# Substitutions in a minibinder against an Agrilactobacillus acyl-CoA hydrolase

An aspartate on one helix of the target, an acyl-CoA hydrolase from Agrilactobacillus, sets a negative charge among the largely nonpolar helix, strand and loop residues of the site. A 71-residue helical minibinder lies across this surface. Every structure and outcome here is a model's prediction, not an experimental measurement.

Target sequence: MDNPRQVITCKQTLAISNHRVFPQDLNNFGFMFGGRLLNLLDDVASISVSRFIRMKTVTAAIDQFNFIKSFQKDDAVCIETYVSGAGHRSIEIFAKVMGENLFTGERYLGATAFMTFVLQDHKVVTNELKPETAEEIAVVGSYEQRRATRKQELAANAKIGESLDLSLPWKINHHS

Starting binder: SEPFRLSRELRRLLRAMRRAAEEAGDEIAEIYYRGAVRAVRRNSGNPLQVAIAIEFFAGKLERHLEELRAS

Predicted complex (target, then binder):
């Protein structure tokens, strides 16, 4: 019995879900679902993570959410996710939220996002990721730059997180 | 030059999340609270996205706490 480190392709981690767009599913900005979109993304993304590594994870961040084009009433929305990078204890997922006209079959990009999952119980990433398509190679190839940028942003804003005033504005000097 | 401001409701929610994560005292709860804080840092120019992300992590935290109580 051996314990191989596996090479997992982005395609092997691909997870997909499809949903109809109804008028009540769009927010005031023409993007679908509001919080529903993030819940759907999280569910689909967690499947991609499990296909990369069969360990428990939790969602730690929603990174670089880009809204590109509003979805249309009566279109379908297809959420497509795959693993786009991995660190020591973390796994990055790239998500495409595609719109589809159900009468013509035309597809368009509505949104993209990156999400970060972290392994539980002090586990570390033991598998290797292999991109194959031009898109996957570009997305995976820029992972270290995205990670460095996020690290710089978090360091630059660390005091904000520690200093967030969560009190009610009219009770600033309550403690004396 | 004015810092990004959260709505009163979102500030109250973040405060509740902070207290709940501190009371739970476990890594998963802390990760979800930090996720909400990170959403403020990264999406400060898009108030709808900030609200949606905070509410997402609040839901994850709530479900986690329910699972802890059920076990």
């Amino acid at each position: 019995m051996d314990n191989p480190r596996q090479v997992i392709t982005c395609k092997q981690t691909l997870a997909i879900s499809n949903h109809r767009v109804f008028p009540q599913d769009l927010n005031n900005f023409g993007f679908m679902f509001g919080g529903r979109l993030l819940n759907l993304l999280d569910d689909v993304a967690s499947i991609s993570v499990s296909r990369f590594i069969r360990m428990k994870t939790v969602t730690a961040a929603i990174d670089q959410f880009n809204f590109i084009k509003s979805f249309q009433k009566d279109d379908a929305v297809c959420i497509e996710t795959y693993v786009s990078g991995a660190g020591h204890r973390s796994i990055e997922i790239f998500a495409k939220v595609m719109g589809e006209n159900l009468f013509t079959g035309e597809r368009y990009l509505g949104a993209t996002a990156f999400m970060t999952f972290v392994l539980q119980d002090h586990k570390v990433v033991t598998n290797e990721l292999k991109p194959e398509t031009a898109e996957e190679i570009a997305v995976v190839g820029s992972y270290e730059q995205r990670r460095a940028t996020r690290k710089q942003e978090l360091a630059a804003n660390a005091k904000i997180g520690e200093s967030l005033d969560l009190s009610l504005p009219w009770k600033i000097n309550h403690h004396s | 030059s004015e810092p990004f401001r959260l709505s009163r409701e979102l500030r109250r929610l973040l405060r509740a999340m902070r207290r709940a994560a501190e009371e739970a005292g476990d890594e998963i709860a802390e990760i979800y609270y930090r996720g909400a804080v990170r959403a403020v840092r990264r999406n400060s120019g898009n108030p709808l996205q900030v609200a949606i992300a905070i509410e997402f992590f609040a839901g994850k935290l709530e479900r986690h706490l329910e699972e802890l109580r059920a076990s």

Each mutant is built on and compared with the parent sequence, meaning the best design so far. Residues belong to the binder unless marked as the target's.

## 1. Arg11 to Phe, Ile31 to Leu, Ile52 to Asn

Arg11 (helix 1) grazes target Leu166 and Ser167, Ile31 (helix 2) covers target Val58 and Ala60, and Ile52 (helix 3) meets target Gly34 and Leu38. Predicted binding seems weaker than for the parent sequence, which stays.

Phe11 finds no lasting partner, Leu31 trades target Ala60 for Val118, and polar Asn52 keeps only target Gly34. Arg38 and Phe57 also lose contacts along the target's Ala60–Ile62 strand. That loosening may explain the result, though no single substitution can be blamed.

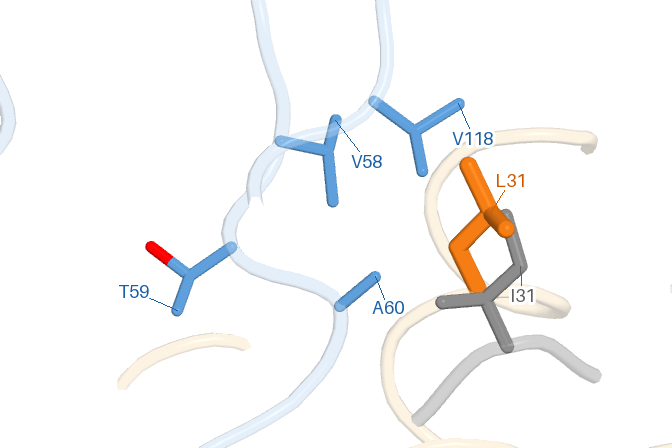
Ile31 to Leu near target Val58, Ala60 and Val118, with the old side chain gray, the new one orange and target residues blue. In every panel, a dashed line is a polar contact in that particular model; the text counts only contacts that most of the models share.

## 2. Leu48 to Ala, Ala53 to Gly, Lys60 to Phe

On helix 3, Leu48 rests against target Phe29, Ala53 brushes target Leu38, and Lys60 forms a salt bridge with target Asp42. Together these substitutions tend to worsen modelled binding sharply, and they are dropped.

The mutant cannot be placed reliably on the target. Losing a charge pair, trimming a hydrophobic contact and putting flexible glycine in a helix could each contribute.

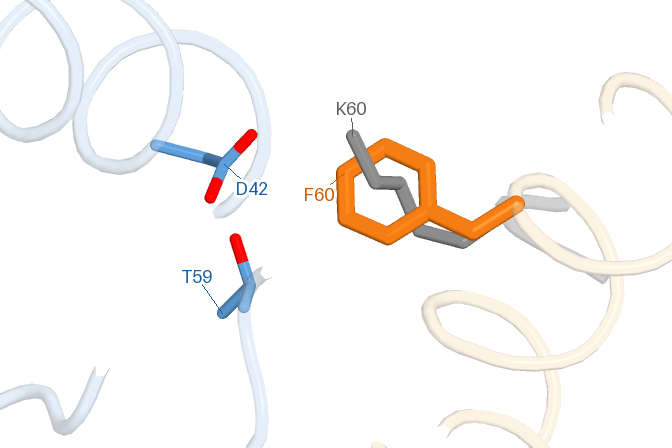
Lys60 to Phe beside target Asp42 and Thr59.

## 3. Gly35 to Tyr, Arg42 to Lys, Leu48 to Ala

On helix 2, Gly35 lies just within reach of target Ala60, and Arg42 pairs with target Asp63 close to the like-charged target Arg150. Leu48 touches target Phe29. Computed affinity is lower, so the parent sequence stays.

Tyr35 reaches target Thr59 and Ala60, Lys42 keeps the salt bridge, and Ala48 loses contact. Despite gains elsewhere, Glu27 leaves target Arg89, and Ile28 and Ile31 leave target Val58. The bulky tyrosine may lever that end of helix 2 away.

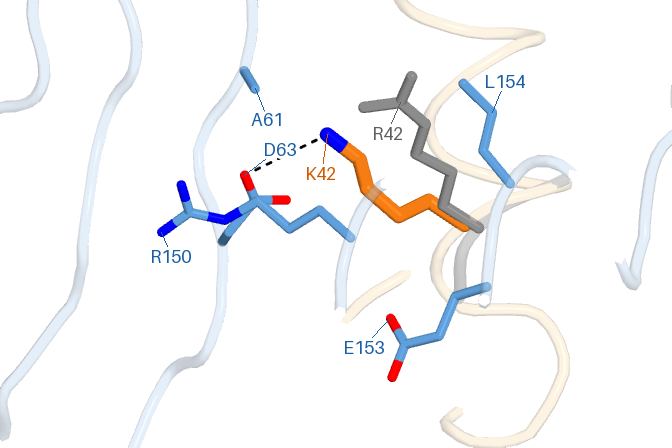
Arg42 to Lys near target Asp63, Arg150 and Leu154, with the old binder laid onto the new pose.

## 4. Ile28 to Pro, Ala53 to Val, Phe57 to Tyr

Ile28 (helix 2) contacts target Val58, Ala53 skims target Leu38, and Phe57 (helix 3) lies along the target strand from Thr59 to Ile62. With these substitutions, the binder's hold is predicted to loosen, and none is kept.

Pro28 touches target Val58 and Gln120, while Val53 still only skims target Leu38. Tyr57 swaps packing for hydrogen bonds to the backbone of target Ala60 and Ala61. Either that exchange or proline strain in the helix could be costly.

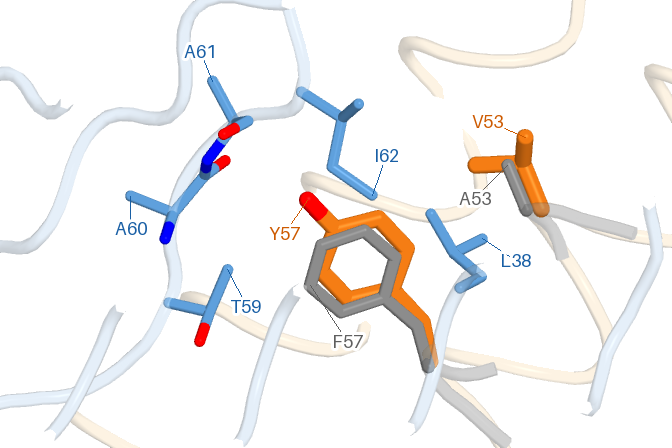
Phe57 to Tyr and Ala53 to Val near target Leu38 and Thr59 to Ile62.

## 5. Gln49 to Ile

Gln49, on helix 3, sits against target Phe67. For predicted binding, the substitution is beneficial, and this mutant becomes the parent sequence.

Ile49 contacts target Phe65. A branched hydrocarbon probably suits these aromatic loop residues better than an amide, which must shed water to lie against them.

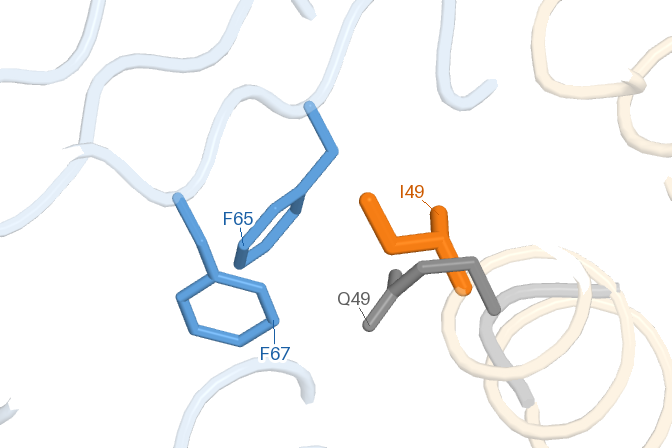
Gln49 to Ile beside target Phe65 and Phe67.

## 6. Ala53 to Ile

Ala53 makes only glancing contact with target Leu38. One would expect this mutant, from the modelling, to bind more tightly than the parent sequence, and Ile53 is carried forward.

The binder shifts, and Ile53 settles against target Ile62. Filling nonpolar space beyond alanine's reach apparently outweighs small losses, such as the contact of Phe56 with target Asn39.

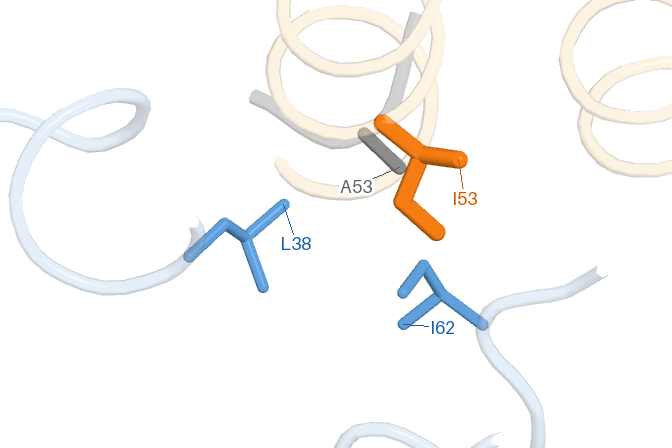
Ala53 to Ile near target Leu38 and Ile62.

## 7. Ile53 to Arg

Ile53 nestles against target Ile62. Predicted binding seems far weaker than for the parent sequence, so isoleucine stays.

The pose moves, and Arg53 only brushes target Leu38 and Ile62 through Phe65, forming no salt bridge with target Asp63. An unpaired charge in nonpolar surroundings is the likely penalty, which new helix 1 contacts do not offset.

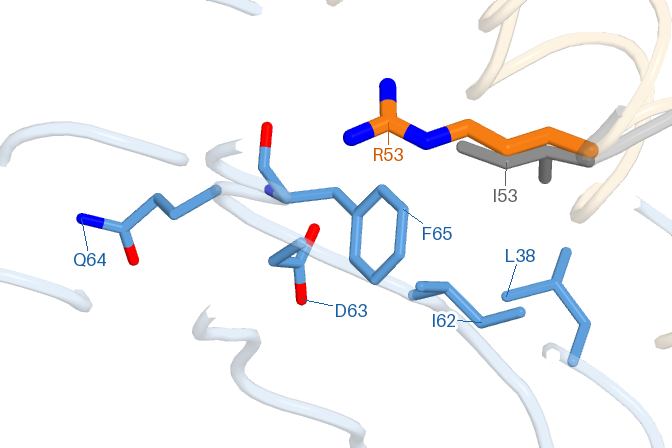
Ile53 to Arg near target Leu38 and Ile62 to Phe65.

## 8. Leu48 to Phe, Ile52 to Ala, Glu62 to Gln

On helix 3, Leu48 meets target Phe29, Ile52 meets target Gly34 and Leu38, and Glu62 has no regular partner. The combination tends to improve modelled binding and becomes the parent sequence.

In a shifted pose, Phe48 lies against target Phe29, Ala52 fits against target Phe33 and Gly34, and Phe56 regains target Asn39. Gln62 stays clear of the target. Aromatic pairing and a closer approach at position 52 are plausible reasons, but their shares cannot be separated.

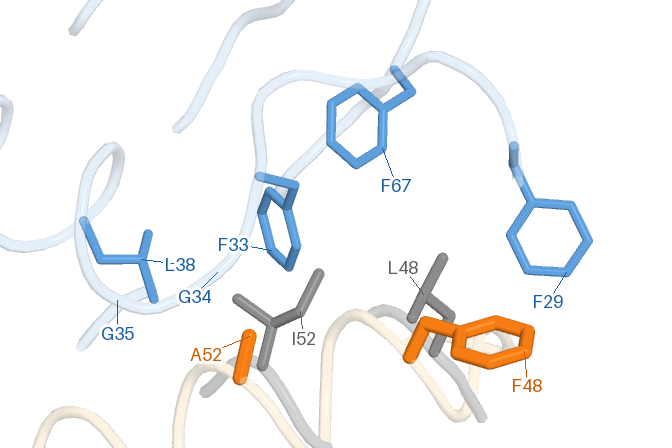
Ile52 to Ala and Leu48 to Phe near target Phe29, Phe33, Gly34 and Leu38.

## 9. Phe57 to Leu

Phe57 spans target Thr59, Ala60 and Ala61. Computed affinity is lower for the mutant, and phenylalanine stays.

Leu57 hardly reaches target Thr59, and neighboring Phe56 loses that residue. Hydrophobicity alone appears insufficient, since leucine lacks the ring's reach and flat face.

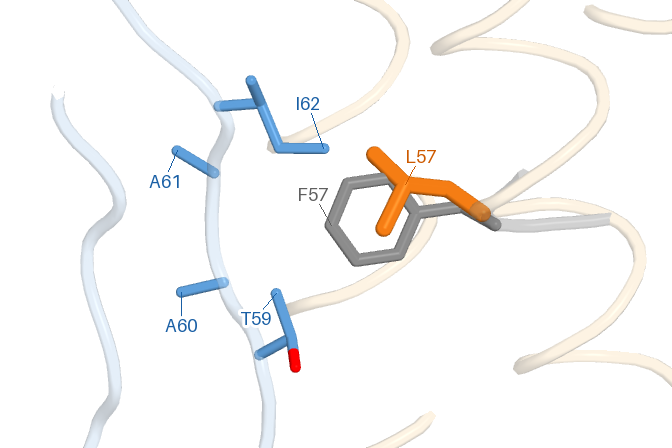
Phe57 to Leu beside target Thr59 to Ile62.

## 10. Glu9 to Arg

Glu9, on helix 1, has no persistent target contact. With arginine here, the predicted grip holds, and the parent sequence stays.

Arg9 is also out of contact, which probably explains why reversing the charge matters little.

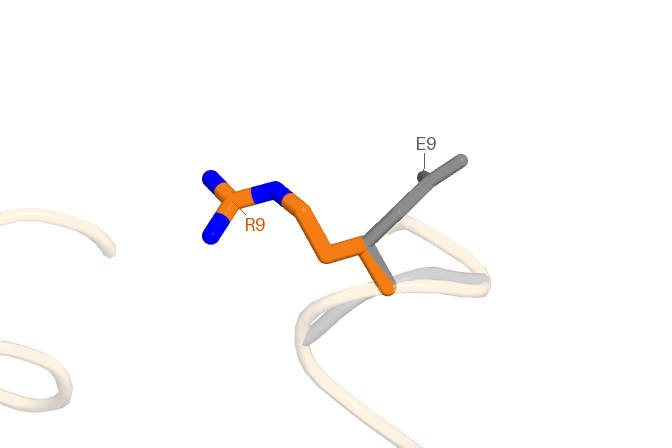
Glu9 to Arg, with no target residue close enough to draw.

## 11. Arg8 to Ala

Arg8, on helix 1, does not steadily engage the target. For modelled binding, the substitution is neutral, and it is not kept.

The pose shifts, but Ala8 finds no partner either, suggesting that this side chain contributes little.

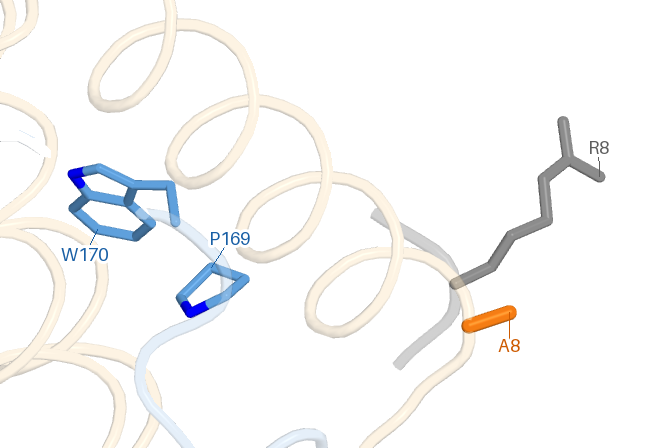
Arg8 to Ala near target Pro169 and Trp170.

## 12. Ile31 to Thr

Ile31 covers target Val58 and Ala60. One would expect the mutant to bind about as tightly as the parent sequence, which is retained.

Thr31 preserves both contacts, although Ile49 loses target Phe33. Threonine branches near the backbone as isoleucine does, and may supply enough of the same shape.

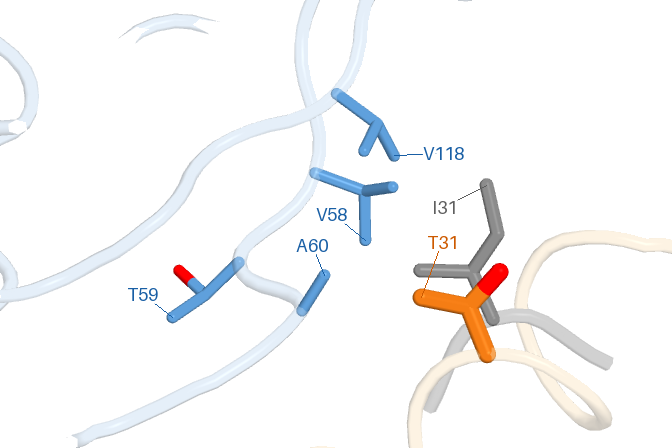
Ile31 to Thr near target Val58, Ala60 and Val118.

## 13. Arg41 to Asp, Phe48 to Met, Ile53 to Val

Arg41 (helix 2) touches target Asn157 and makes a backbone hydrogen bond to it. Phe48 meets target Phe29, and Ile53 meets target Ile62. Predicted binding seems level with the parent sequence, which stays.

Asp41 also hydrogen-bonds to target Asn157, Met48 moves to target Phe33, and Val53 keeps target Ile62. Arg42 and Asn43 gain hydrogen bonds to the backbone of target Gln64. Each replacement may do a similar job, or gains may mask losses.

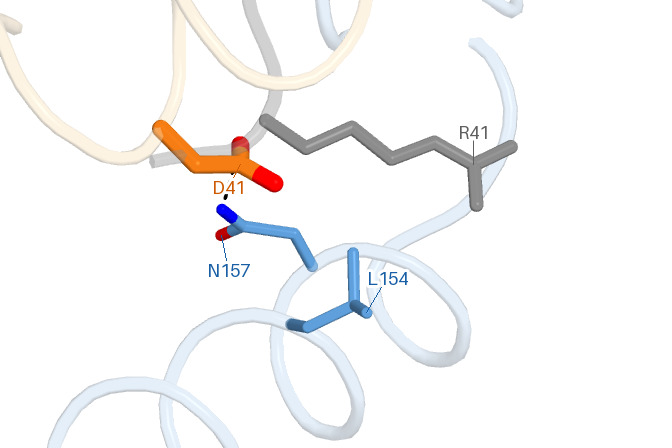
Arg41 to Asp near target Leu154 and Asn157.

## 14. Glu2 to Gln, Asn43 to Gln, Ile53 to Phe

Loop residues Glu2 and Asn43 lack stable target contacts, while Ile53 touches target Ile62. This set tends to worsen computed binding and is dropped.

Gln2 stays free, Gln43 grazes target Gln64 and Phe65, and Phe53 reaches target Leu38, Ile62 and Phe65. The wider contacts do not explain the decline. The ring may crowd the interface, or Gln43 may disturb its loop.

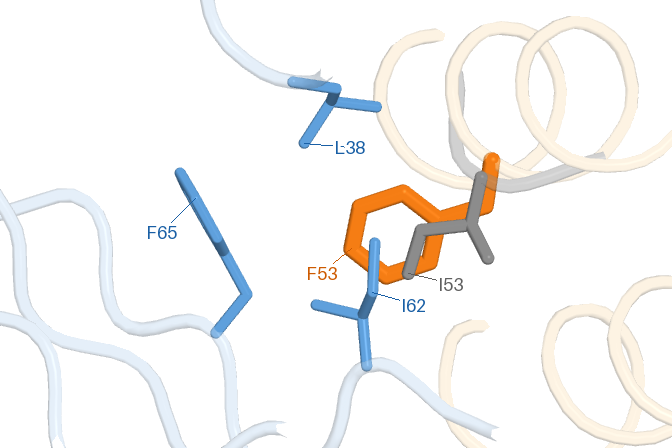
Ile53 to Phe among target Leu38, Ile62 and Phe65.

## 15. Pro3 to Arg

Pro3, in the N-terminal loop, makes no lasting target contact. Computed affinity is similar for mutant and parent sequence, so proline stays.

Arg3 is likewise unengaged, presumably too far away for its charge to matter.

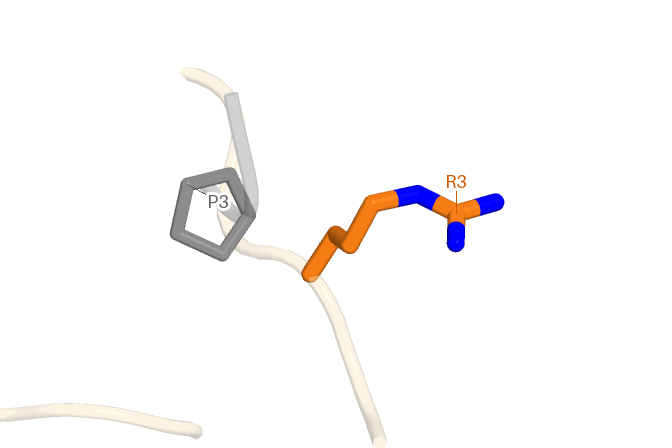
Pro3 to Arg, with the old binder laid onto the new pose and no target residue close enough to draw.

## 16. Phe57 to Tyr

Phe57 lies over target Thr59, Ala60 and Ala61. With tyrosine as the sole substitution, the binder's hold is predicted to loosen greatly, and the parent sequence stays.

As in mutant 4, hydrogen bonds replace packing, here to the backbone of target Thr59, Ala60 and Ala61. Burying the hydroxyl probably costs more than those bonds repay, or it displaces the ring.

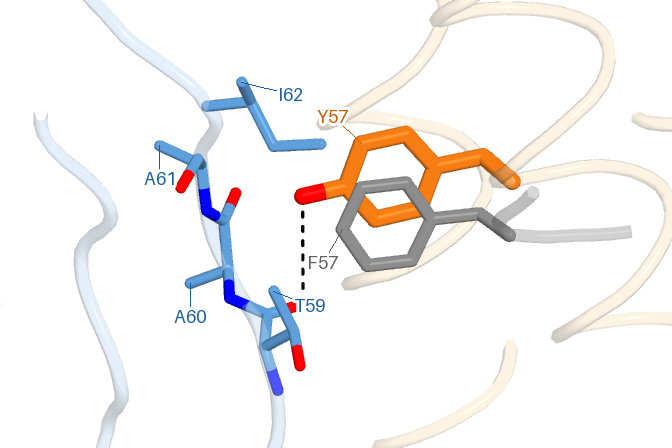
Phe57 to Tyr beside target Thr59 to Ile62.

## 17. Phe4 to Val

Phe4, in the N-terminal loop, has no consistent target partner. For predicted binding, the substitution is neutral, and it is not adopted.

Val4 also stays off the interface, so the ring appears dispensable.

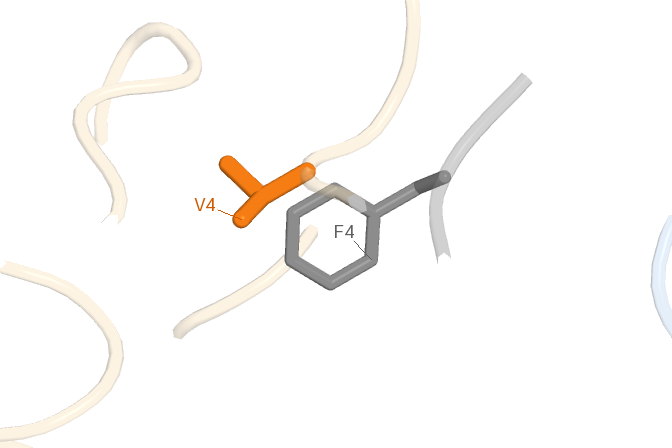
Phe4 to Val, with no target residue close enough to draw.

## The final design and the target's preferences

The best design is mutant 8, which carries Leu48 to Phe, Gln49 to Ile, Ile52 to Ala, Ala53 to Ile and Glu62 to Gln. It has a confidently modelled interface and is predicted to bind far better than the starting binder.

Final binder: SEPFRLSRELRRLLRAMRRAAEEAGDEIAEIYYRGAVRAVRRNSGNPFIVAAIIEFFAGKLQRHLEELRAS

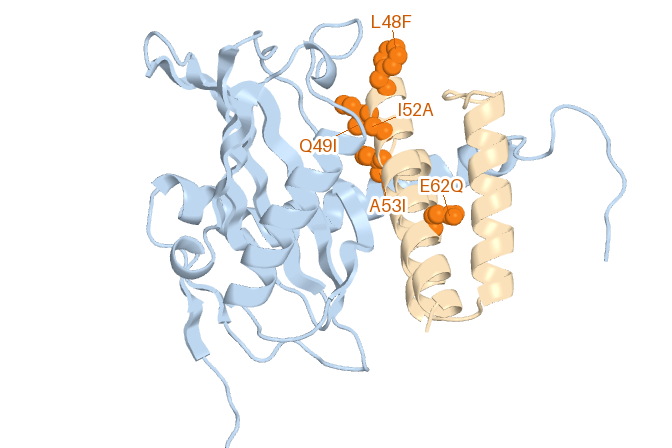
The final complex, with the target pale blue, the binder pale orange and side chains that differ from the start as orange spheres.

The predictions favor a closely fitted nonpolar face on helix 3. Position 57 needs phenylalanine against target Thr59 to Ala61, position 53 a medium, branched hydrophobe against target Ile62, and position 49 isoleucine among target Phe33, Phe65 and Phe67. Phe48 and Ala52 suit the target's Phe29–Gly34 loop, though they are supported only as part of a group.

Other contacts in the favored design are not tested singly. Phe56 spans target Leu38, Thr59 and Ile62, Ile28 and Tyr32 cover target Val58, and Arg38 hydrogen-bonds to the backbone of target Ala60. Salt bridges join Glu27 to target Arg89, Arg42 to target Asp63, and Lys60 to target Asp42.

Position 31 accepts isoleucine or threonine, and positions 3, 4, 8 and 9 tolerate the substitutions tried. The predictions argue against tyrosine or leucine at 57, arginine at 53 and, less certainly, phenylalanine at 53. At the center of this site, they favor snug nonpolar packing over added hydrogen bonds or charge.